# Fitting an antibody to a bacterial TfoX-domain protein

How does an antibody grip a surface that mixes greasy side chains with charged ones? This site on a bacterial TfoX N-terminal domain-containing protein presents methionine, leucine and aromatic rings alongside lysines and arginines. A binder has to cover the first group while accommodating the second.

Target sequence: MTLDRRFASVSANLVAQDPAVEQGRMLHAPGLKISGKFFAFASREDLYVKLPAARVHELLDSGAGRPCEIRKGSPMREWIRLDPIDEDACVAYVNEARDFVARQPRR

Starting antibody Fv, heavy and light variable domains: VH: EVQLQESGPSLVKPSQTLSLTCSVTGVDVEDDQWNWIRKFPGNKFEYMGYINPVGYTGYNPSLKSRISFTRDTSKNQFYLKLNSVTTEDTATYYCAIGILDIWGAGTTVTVSS VL: DVVMTQSPVSLPVSLGDQASISCRSSQSLLQSDGYTALHWFLQKPGQSPKLLIYKVSNRLSGVPDRFSGSGSGTDFTFKISRVEAEDLGVYFCFQSYEDSATFGGGTKLEIK

Folding the sequences together gives this model.
Amino acid sequence: MTLDRRFASVSANLVAQDPAVEQGRMLHAPGLKISGKFFAFASREDLYVKLPAARVHELLDSGAGRPCEIRKGSPMREWIRLDPIDEDACVAYVNEARDFVARQPRR
Amino acid sequence: EVQLQESGPSLVKPSQTLSLTCSVTGVDVEDDQWNWIRKFPGNKFEYMGYINPVGYTGYNPSLKSRISFTRDTSKNQFYLKLNSVTTEDTATYYCAIGILDIWGAGTTVTVSS
Amino acid sequence: DVVMTQSPVSLPVSLGDQASISCRSSQSLLQSDGYTALHWFLQKPGQSPKLLIYKVSNRLSGVPDRFSGSGSGTDFTFKISRVEAEDLGVYFCFQSYEDSATFGGGTKLEIK
């Protein structure tokens, strides 16, 4: 099962379970929103999730993820690119991201 | 409710750089994908490209060497820059969110000497 | 790149008629996530385009159920079961397969 198909399944289940979560529509990348903000999307077989900076640092250090960089050497602080080993790992990352973004204050 | 409005020059000379702004309200520009589309005389649309929430861009190959997108989170805007324009770049330019579910009103740009 | 061929170019109808618009892609639009990246827009005179149907058959909120989309692979159809005056304008199919995106040439729906 590809990550893109796995994420579609995970997304449908989360939207059904959590009324605050909605499908985010990007032209060619499925994603999830809470409070109008993307917290996860899948693109070209990678999972992108928004997580606290310390958590992103942990995942980079352990080699579980790769940085999201526009400019070499300047990674996004709160986004990380992941290749989850299975569906349970994908669910865990997506839930972690949902919980993080749900707690962000609206400014 | 999400609203988008394009702004910029209505006339640009050949060989110059076209710069357009999309001003966004109702959502933060870093929280979604943003797109530029143009409509040529004669009812032909061309998708120009996107910038996604992590700031990655994807451009139409026909424009690849001439186009760039950026965004400014403090002004809640995103931008189109198209270099070395010709009369064939005369079009109405639109910005749109996401899967193109909401569009701006469009701004007409004429490239002429 | 992916070529989108739309027909007819002009579709004259009477109010209350069914309208049917065809769109064909030069390659399959089925994505790795199981969805097909084919969408339908309407542009009325003096207005911005309006998304009606996304991913073949999903009506956007607020779009009347007289509008429908169907198809698979490379062949797609957009239908209006009973044309109303507010439906007149130009309809476009649009593909967003992977990093590609191409509009069809448009179909003008107009009164006979």
């Amino acid at each position: 099962m590809t990550l893109d198909r796995r994420f579609a399944s995970v997304s449908a289940n989360l939207v059904a379970q959590d009324p605050a979560v909605e499908q985010g529509r990007m032209l060619h990348a499925p994603g999830l929103k809470i409070s109008g903000k993307f917290f996860a999307f899948a693109s070209r077989e990678d999972l992108y999730v928004k997580l606290p900076a310390a958590r992103v640092h942990e995942l980079l250090d352990s080699g579980a993820g790769r940085p999201c960089e526009i400019r070499k050497g300047s990674p996004m602080r709160e986004w990380i690119r992941l290749d989850p080993i299975d569906e349970d790992a994908c669910v865990a990352y997506v839930n972690e991201a949902r919980d993080f973004v749900a707690r962000q204050p609206r400014r | 409710e999400v609203q988008l409005q394009e702004s910029g020059p209505s006339l640009v000379k050949p060989s110059q750089t076209l710069s357009l702004t999309c001003s966004v309200t109702g959502v933060d520009v870093e929280d979604d994908q943003w797109n530029w589309i143009r409509k040529f005389p004669g009812n032909k649309f061309e998708y120009m490209g996107y910038i996604n929430p992590v700031g990655y861009t994807g451009y139409n190959p026909s424009l690849k060497s001439r186009i760039s997108f950026t965004r400014d989170t403090s002004k809640n805007q995103f931008y189109l820059k198209l270099n070395s324009v010709t009369t064939e770049d005369t079009a109405t330019y639109y910005c749109a969110i996401g899967i193109l579910d909401i569009w701006g009103a469009g701004t007409t740009v004429t490239v002429s000497s | 790149d992916v070529v989108m061929t739309q027909s007819p170019v002009s579709l004259p109808v009477s109010l209350g008629d069914q309208a049917s618009i065809s769109c064909r892609s030069s390659q399959s639009l089925l994505q790795s996530d199981g969805y097909t990246a084919l969408h339908w827009f309407l542009q009325k005179p003096g207005q911005s385009p309006k998304l009606l149907i996304y991913k073949v058959s999903n009506r956007l909120s607020g779009v009347p159920d007289r509008f429908s989309g169907s198809g698979s692979g490379t062949d797609f159809t957009f239908k209006i079961s009973r044309v109303e005056a507010e439906d007149l304008g130009v309809y476009f199919c649009f593909q967003s397969y992977e990093d590609s995106a191409t509009f069809g040439g448009g179909t003008k729906l107009e009164i006979k």

All structures and binding outcomes here are computed predictions, with no assay behind them. Residues are numbered sequentially along each chain, rather than by an antibody scheme. Binder residues are marked heavy or light, and each step is compared with the baseline, the best design so far.

## Step 1: light p.Asp33Tyr and p.Gly34Pro

Problem: In CDR-L1, light Asp33 rests against target Asp4, and light Gly34 grazes target Arg5. What do two ring-bearing replacements do?

Solution: Predicted binding is about the same, so the baseline stays. Light Pro34 reaches target Ala8, but light Tyr33 only brushes Asp4, and light Ser32 loses its hydrogen bond to that residue. The changes may offset each other.

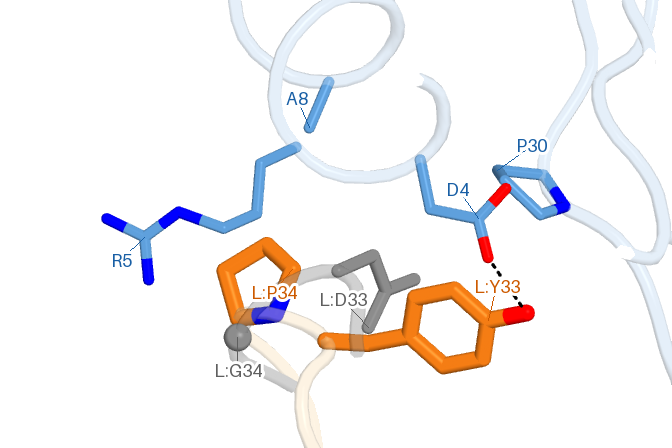
Light p.Asp33Tyr and p.Gly34Pro near target Asp4, Arg5 and Ala8, with old side chains gray, new ones orange and target residues blue. Each close-up shows one of several predicted models, with close polar atoms joined by dashes; the text goes by what most predictions agree on, which may be fewer bonds.

## Step 2: heavy p.Tyr56Leu and light p.Phe94Ile

Problem: Heavy Tyr56 contacts target Tyr48 and Cys68 and hydrogen-bonds to the Glu69 backbone, while light Phe94 lies against target Leu27. Can smaller aliphatic groups stand in?

Solution: The predicted effect is neutral, and neither is kept. Heavy Leu56 retains only Tyr48, and light Ile94 has no lasting contact. Heavy Leu100 now meets target Leu27, perhaps compensating.

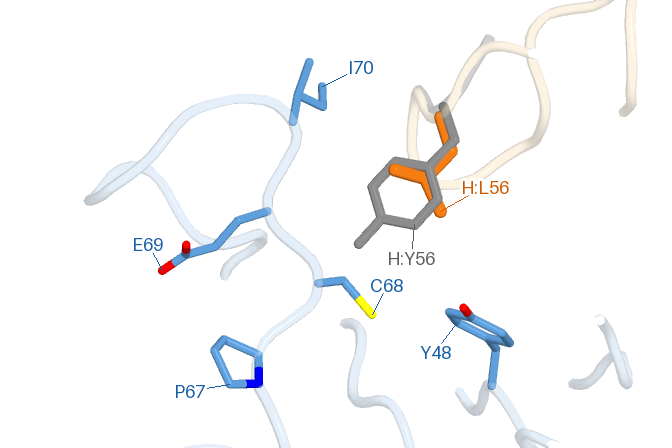
Heavy p.Tyr56Leu near target Tyr48, Cys68 and Glu69.

## Step 3: heavy p.Asp31Leu and p.Asp32Ser

Problem: Heavy Asp31 leans on target Lys37, and heavy Asp32 forms a salt bridge with target Lys33 and touches Phe38. What happens when both become uncharged?

Solution: The result is a large predicted loss, and the pair is dropped. No reliable pose emerges, so new contacts cannot be read. Removing acids opposite two lysines is a plausible cause, though their individual shares are unknown.

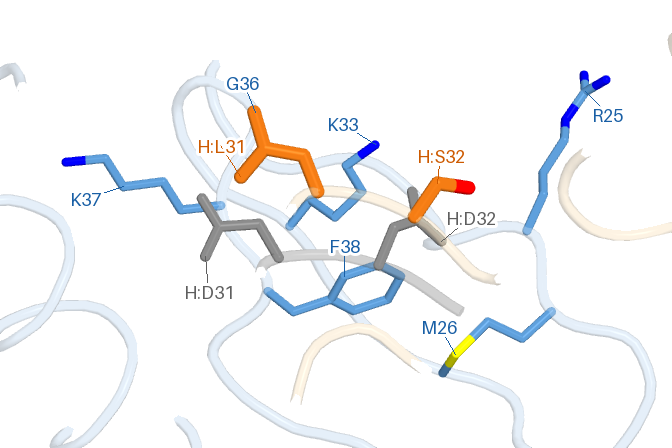
Heavy p.Asp31Leu and p.Asp32Ser near target Lys33, Lys37 and Phe38.

## Step 4: heavy p.Gln33Glu

Problem: Heavy Gln33 sits against target Met26. How does an acid of nearly the same shape fare?

Solution: It is predicted to stabilize the complex and joins the baseline. Heavy Glu33 keeps Met26 and adds a hydrogen bond to the target Leu27 backbone, while heavy Leu100 gains contact with Leu27. A carboxylate is a strong acceptor for backbone NH groups, which probably helps secure this loop.

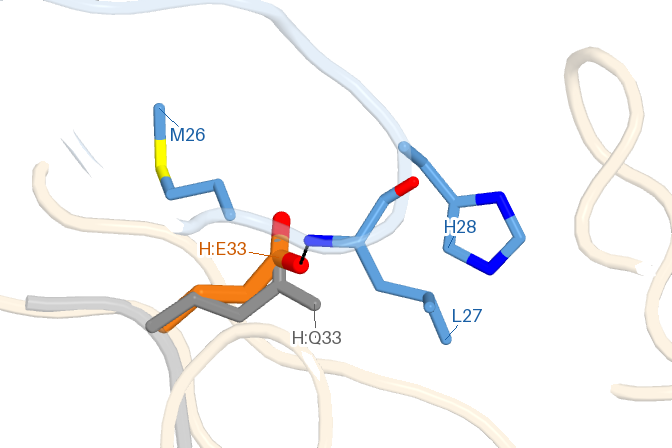
Heavy p.Gln33Glu beside target Met26, Leu27 and His28.

## Step 5: heavy p.Pro53Leu and light p.Glu98Asp

Problem: Heavy Pro53 nestles against target Met26, Phe38 and Phe41, and the backbone of light Glu98 hydrogen-bonds to target His28. What follows from enlarging one and shortening the other?

Solution: This is a better predicted binder, and both are carried forward. Heavy Leu53 extends to target Trp79, while light Asp98 makes no persistent contact. Elsewhere, heavy Asp31 gains a salt bridge to target Lys37, and heavy Tyr56 loses its bond to target Glu69. Fuller occupation of the aromatic patch could explain the gain, but neither substitution is tested alone.

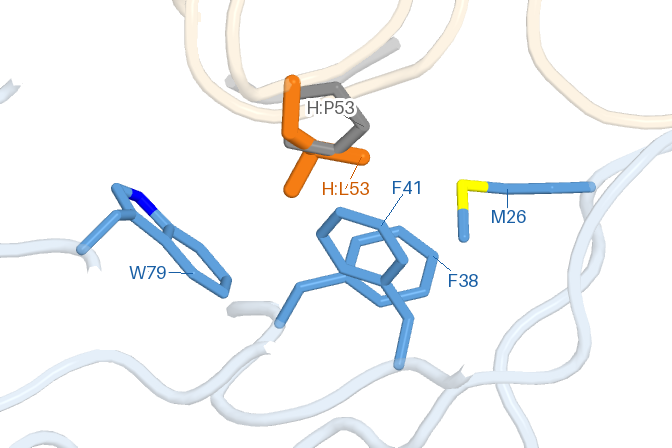
Heavy p.Pro53Leu among target Met26, Phe38, Phe41 and Trp79.

## Step 6: heavy p.Tyr56Ile and light p.Asp99Asn

Problem: Heavy Tyr56 now lacks a consistent partner, while light Asp99 forms a salt bridge with target Arg44. How do isoleucine and a neutral amide compare?

Solution: Predicted binding holds level, leaving the baseline in place. Heavy Ile56 meets target Tyr48, and light Asn99 gives up the bridge, only skimming target His28. Either the new packing compensates or the bridge contributes little.

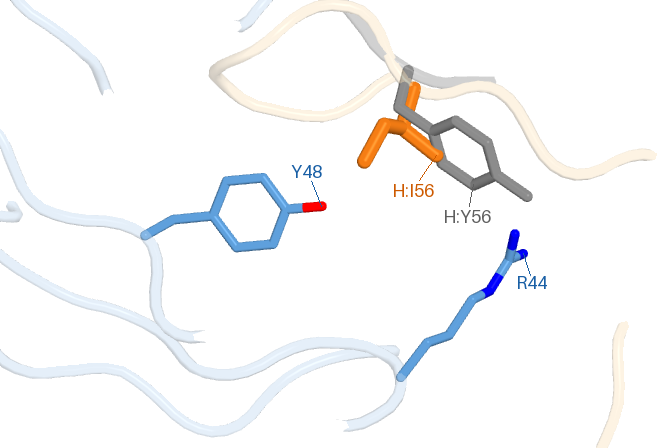
Heavy p.Tyr56Ile near target Arg44 and Tyr48.

## Step 7: heavy p.Gly98Val

Problem: In CDR-H3, heavy Gly98 lightly touches target Arg25, Met26 and Leu27. What does a branched side chain do here?

Solution: There is no clear predicted change, so glycine stays. Heavy Val98 contacts target Leu27, but heavy Leu100 loses that contact and heavy Ile99 loses its backbone hydrogen bond to target Arg25. The loop seems to trade one grip for another.

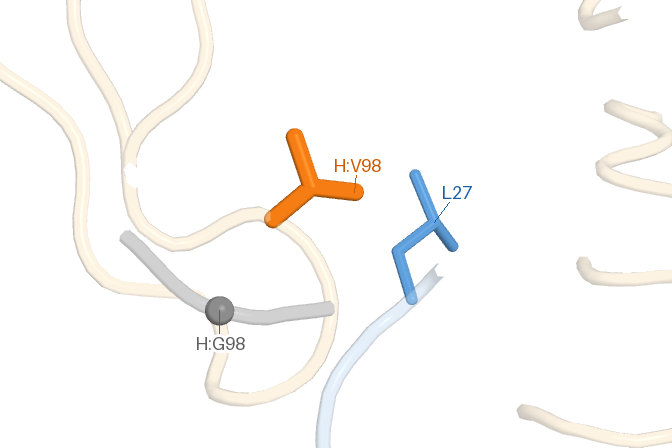
Heavy p.Gly98Val beside target Leu27, with the old binder overlaid on the new pose.

## Step 8: heavy p.Gly55Ile

Problem: Heavy Gly55 just reaches target Ile70. How does a second isoleucine suit that spot?

Solution: The predicted effect is negative, and it is set aside. Heavy Ile55 does contact Ile70, but heavy Ile99 loses both its backbone bond to target Arg25 and its packing on Leu27. This much bulk may shift the binder.

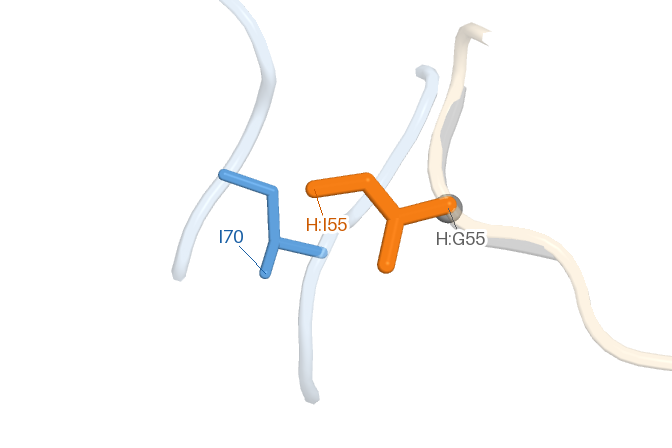
Heavy p.Gly55Ile beside target Ile70.

## Step 9: light p.Ser32Ala

Problem: Light Ser32 touches and hydrogen-bonds to target Asp4, and its backbone bonds to target Arg5. Does its hydroxyl matter?

Solution: The prediction hardly moves, and serine remains. Light Ala32 only brushes target Thr2, Asp4 and Arg5, suggesting that the lost bonds are worth little.

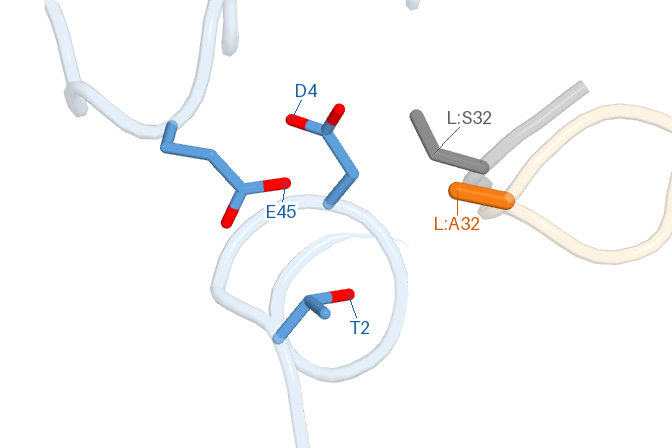
Light p.Ser32Ala near target Thr2, Asp4 and Glu45.

## Step 10: heavy p.Gly98Arg

Problem: Heavy Gly98 skims the target loop from Arg25 to Leu27. What about a long, positive side chain?

Solution: Arginine is predicted to destabilize the complex and is discarded. It lies against target Arg25 and Met26 but brings its charge close to Lys33. Since valine is tolerated, repulsion or the extra length is the likely problem.

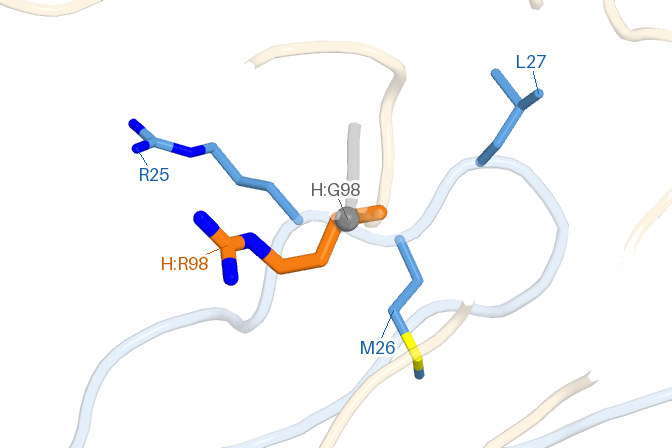
Heavy p.Gly98Arg beside target Arg25, Met26 and Leu27.

## Step 11: heavy p.Asp101Glu and light p.Ser96Thr

Problem: Heavy Asp101 grazes target Arg25, and light Ser96 sits against target Leu27. What does one extra carbon on each do?

Solution: The pair gives a predicted loss and is not kept. Both residues touch the same partners as before, so the contacts do not explain it.

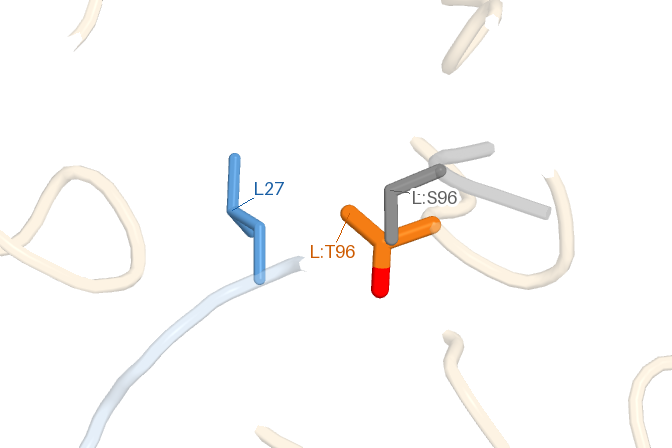
Light p.Ser96Thr beside target Leu27.

## Step 12: heavy p.Leu100Met

Problem: Heavy Leu100 presses on target Leu27. Does a more flexible chain make a difference?

Solution: Predicted binding is essentially unchanged, and leucine stays. Methionine makes the same contact, so either hydrophobic shape appears adequate.

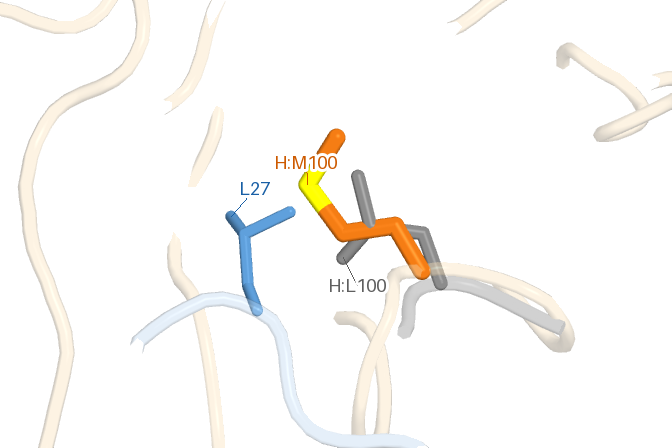
Heavy p.Leu100Met beside target Leu27.

## Step 13: heavy p.Tyr56Arg and light p.Ser96Asp

Problem: Heavy Tyr56 has no regular contact, and light Ser96 adjoins target Leu27. How are charges received at these positions?

Solution: This is a far poorer predicted binder, so the baseline stands. Heavy Arg56 hydrogen-bonds to target Tyr48 but approaches Arg44 and Arg81, while light Asp96 puts a charge against Leu27. Repulsion, the cost of stripping water from an acid, or both could be responsible.

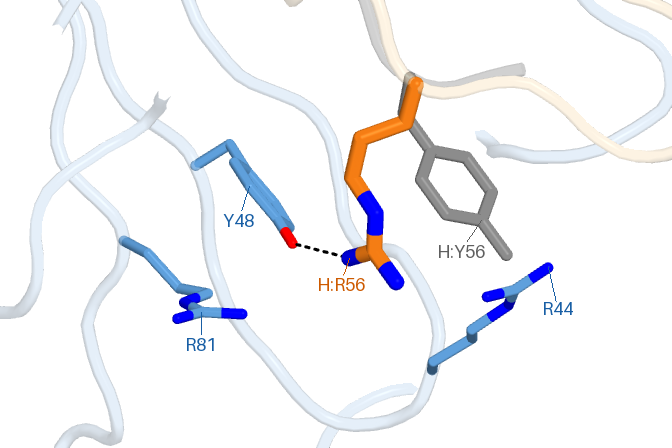
Heavy p.Tyr56Arg near target Arg44, Tyr48 and Arg81.

## Step 14: light p.Asp99Tyr

Problem: Light Asp99 pairs with target Arg44. Can an aromatic ring take its place?

Solution: The predicted effect is negative, and aspartate is retained. Light Tyr99 lies against Arg44 without a salt bridge. The bridge from heavy Asp31 to target Lys37 also goes, as does heavy Ile99's contact with target Leu27. Because asparagine is tolerated in step 6, bulk may matter as much as charge.

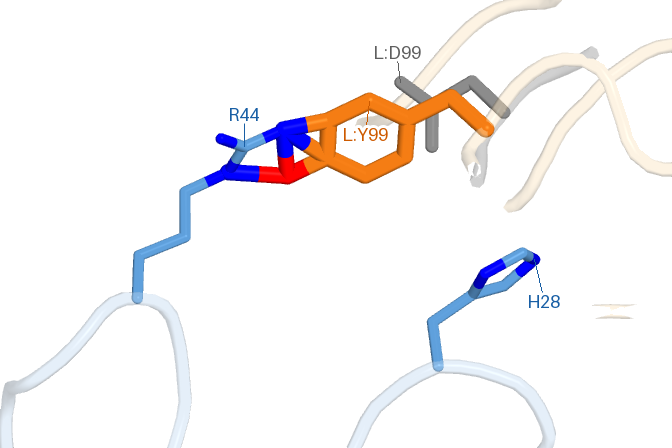
Light p.Asp99Tyr near target His28 and Arg44.

## Step 15: light p.Ser32Ala and p.Ser96Tyr

Problem: Light Ser32 bonds to target Asp4 and Arg5, and light Ser96 borders target Leu27. What happens when one shrinks and the other grows?

Solution: Together they are predicted to destabilize the complex severely, and both are dropped. Light Ala32 keeps the backbone bond to Arg5. Light Tyr96 contacts target Leu27 and His28, while heavy Ile99 loses Leu27. The alanine alone is neutral in step 9, which points to the tyrosine, probably through crowding.

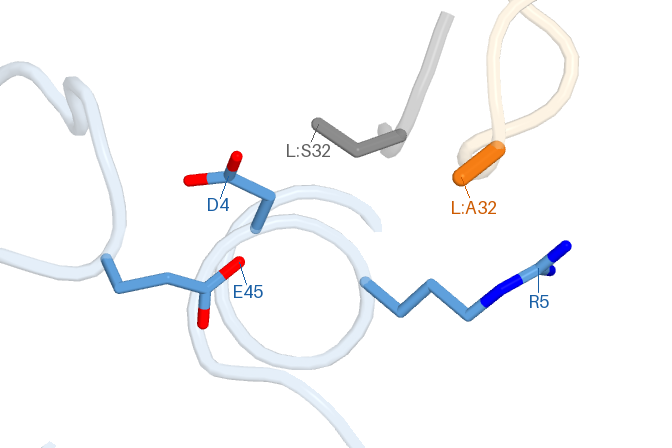
Light p.Ser32Ala near target Asp4, Arg5 and Glu45.

## Step 16: heavy p.Gly55Ala and light p.Leu60Glu

Problem: Heavy Gly55 is just within reach of target Ile70, as light Leu60 is of target Arg25. What do a methyl group and an acid bring?

Solution: They bring a predicted gain, and both enter the baseline. Heavy Ala55 contacts Ile70, apparently without the disturbance seen with isoleucine. Light Glu60 forms a salt bridge with Arg25, which light Tyr54 no longer rests against. Either substitution, or both, may account for the gain.

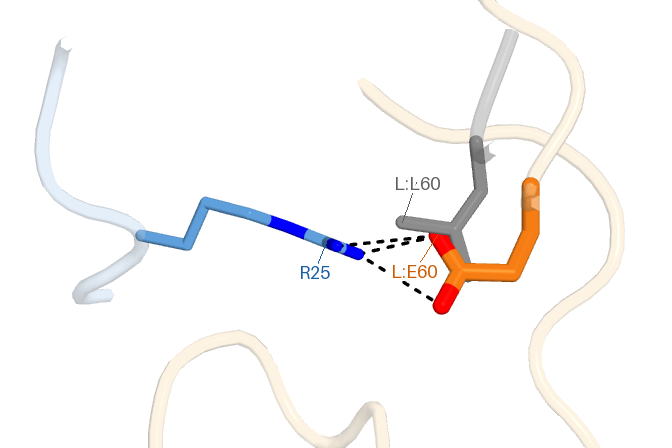
Light p.Leu60Glu beside target Arg25.

## Step 17: heavy p.Ile99Leu and light p.Asp99Glu

Problem: Heavy Ile99 touches target Arg25 and Leu27, with a backbone-to-backbone bond to Arg25. Light Asp99 bridges to target Arg44. How do close chemical relatives compare?

Solution: The predicted effect is neutral, and neither is adopted. All these contacts persist, probably because each position keeps its chemical character.

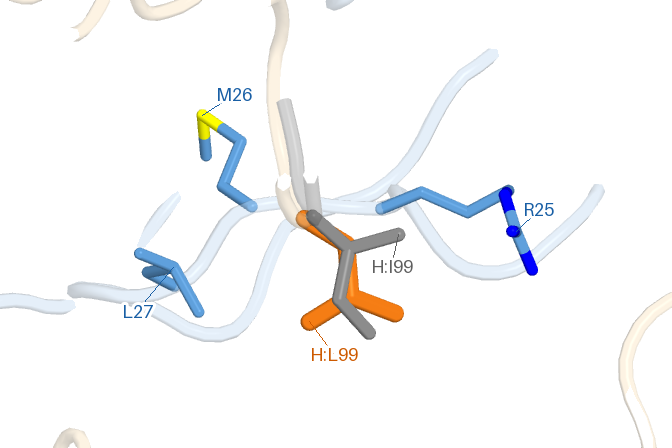
Heavy p.Ile99Leu beside target Arg25, Met26 and Leu27.

## Step 18: heavy p.Asp101Glu and light p.Asp99Glu

Problem: Heavy Asp101 lies at the fringe of target Arg25, and light Asp99 pairs with target Arg44. Does lengthening both acids matter?

Solution: Predicted binding stays level, as does the baseline. Heavy Glu101 still only grazes Arg25, and light Glu99 keeps the bridge. This hints that light Thr96 causes the loss in step 11, though the backgrounds differ.

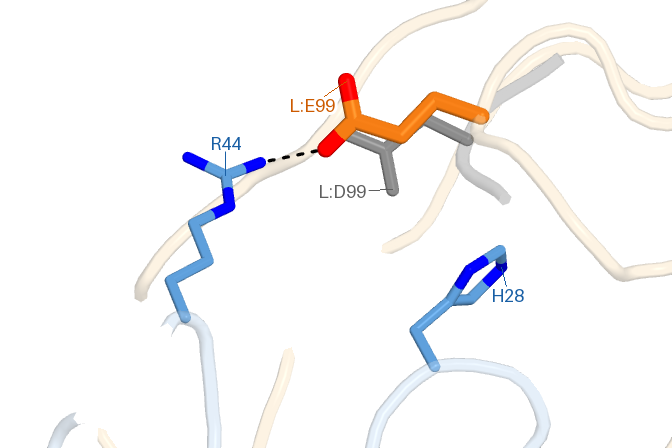
Light p.Asp99Glu near target His28 and Arg44.

## The resulting design

The best design comes from step 16 and is a far better predicted binder than the start, with a confidently modelled interface. It carries heavy p.Gln33Glu, p.Pro53Leu and p.Gly55Ala, plus light p.Leu60Glu and p.Glu98Asp.

Final sequences: VH: EVQLQESGPSLVKPSQTLSLTCSVTGVDVEDDEWNWIRKFPGNKFEYMGYINLVAYTGYNPSLKSRISFTRDTSKNQFYLKLNSVTTEDTATYYCAIGILDIWGAGTTVTVSS VL: DVVMTQSPVSLPVSLGDQASISCRSSQSLLQSDGYTALHWFLQKPGQSPKLLIYKVSNRESGVPDRFSGSGSGTDFTFKISRVEAEDLGVYFCFQSYDDSATFGGGTKLEIK

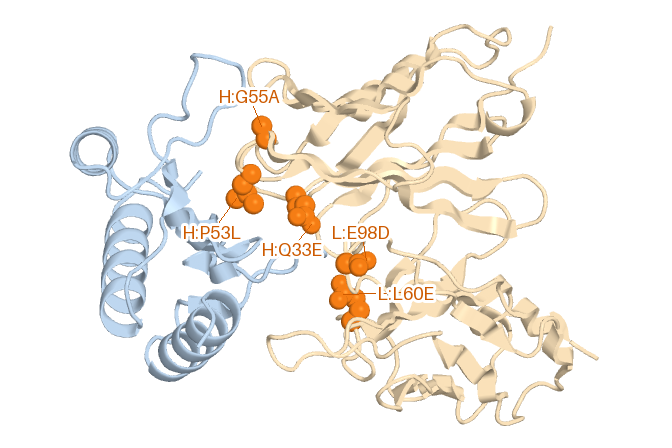
The final complex, with the target pale blue, the binder pale orange and side chains that differ from the start as orange spheres.

## What this target wants

The predictions favor a close grip on the target loop from Arg25 to His28. Hydrophobic heavy Ile99, heavy Leu100 and light Phe94 surround Leu27, with a small serine at light 96. Heavy Glu33 hydrogen-bonds to the loop's backbone, as does the backbone of heavy Ile99, and heavy Tyr47 and Tyr50 meet His28.

Nearby, they favor aliphatic side chains at heavy 53 and 54 over the patch containing target Phe38, Phe41, Tyr48 and Trp79, and a small alanine at heavy 55 against target Ile70.

Acids suit the positive residues around the site: heavy Asp31 for target Lys37, light Glu60 for target Arg25 and, less strictly, an acid at light 99 for target Arg44.

The predictions argue against removing the heavy Asp31 and Asp32 pair, arginine at heavy 98, isoleucine at heavy 55, and tyrosine at light 96 or 99. Arginine at heavy 56 and aspartate or threonine at light 96 are also suspect, though each appears only alongside another substitution.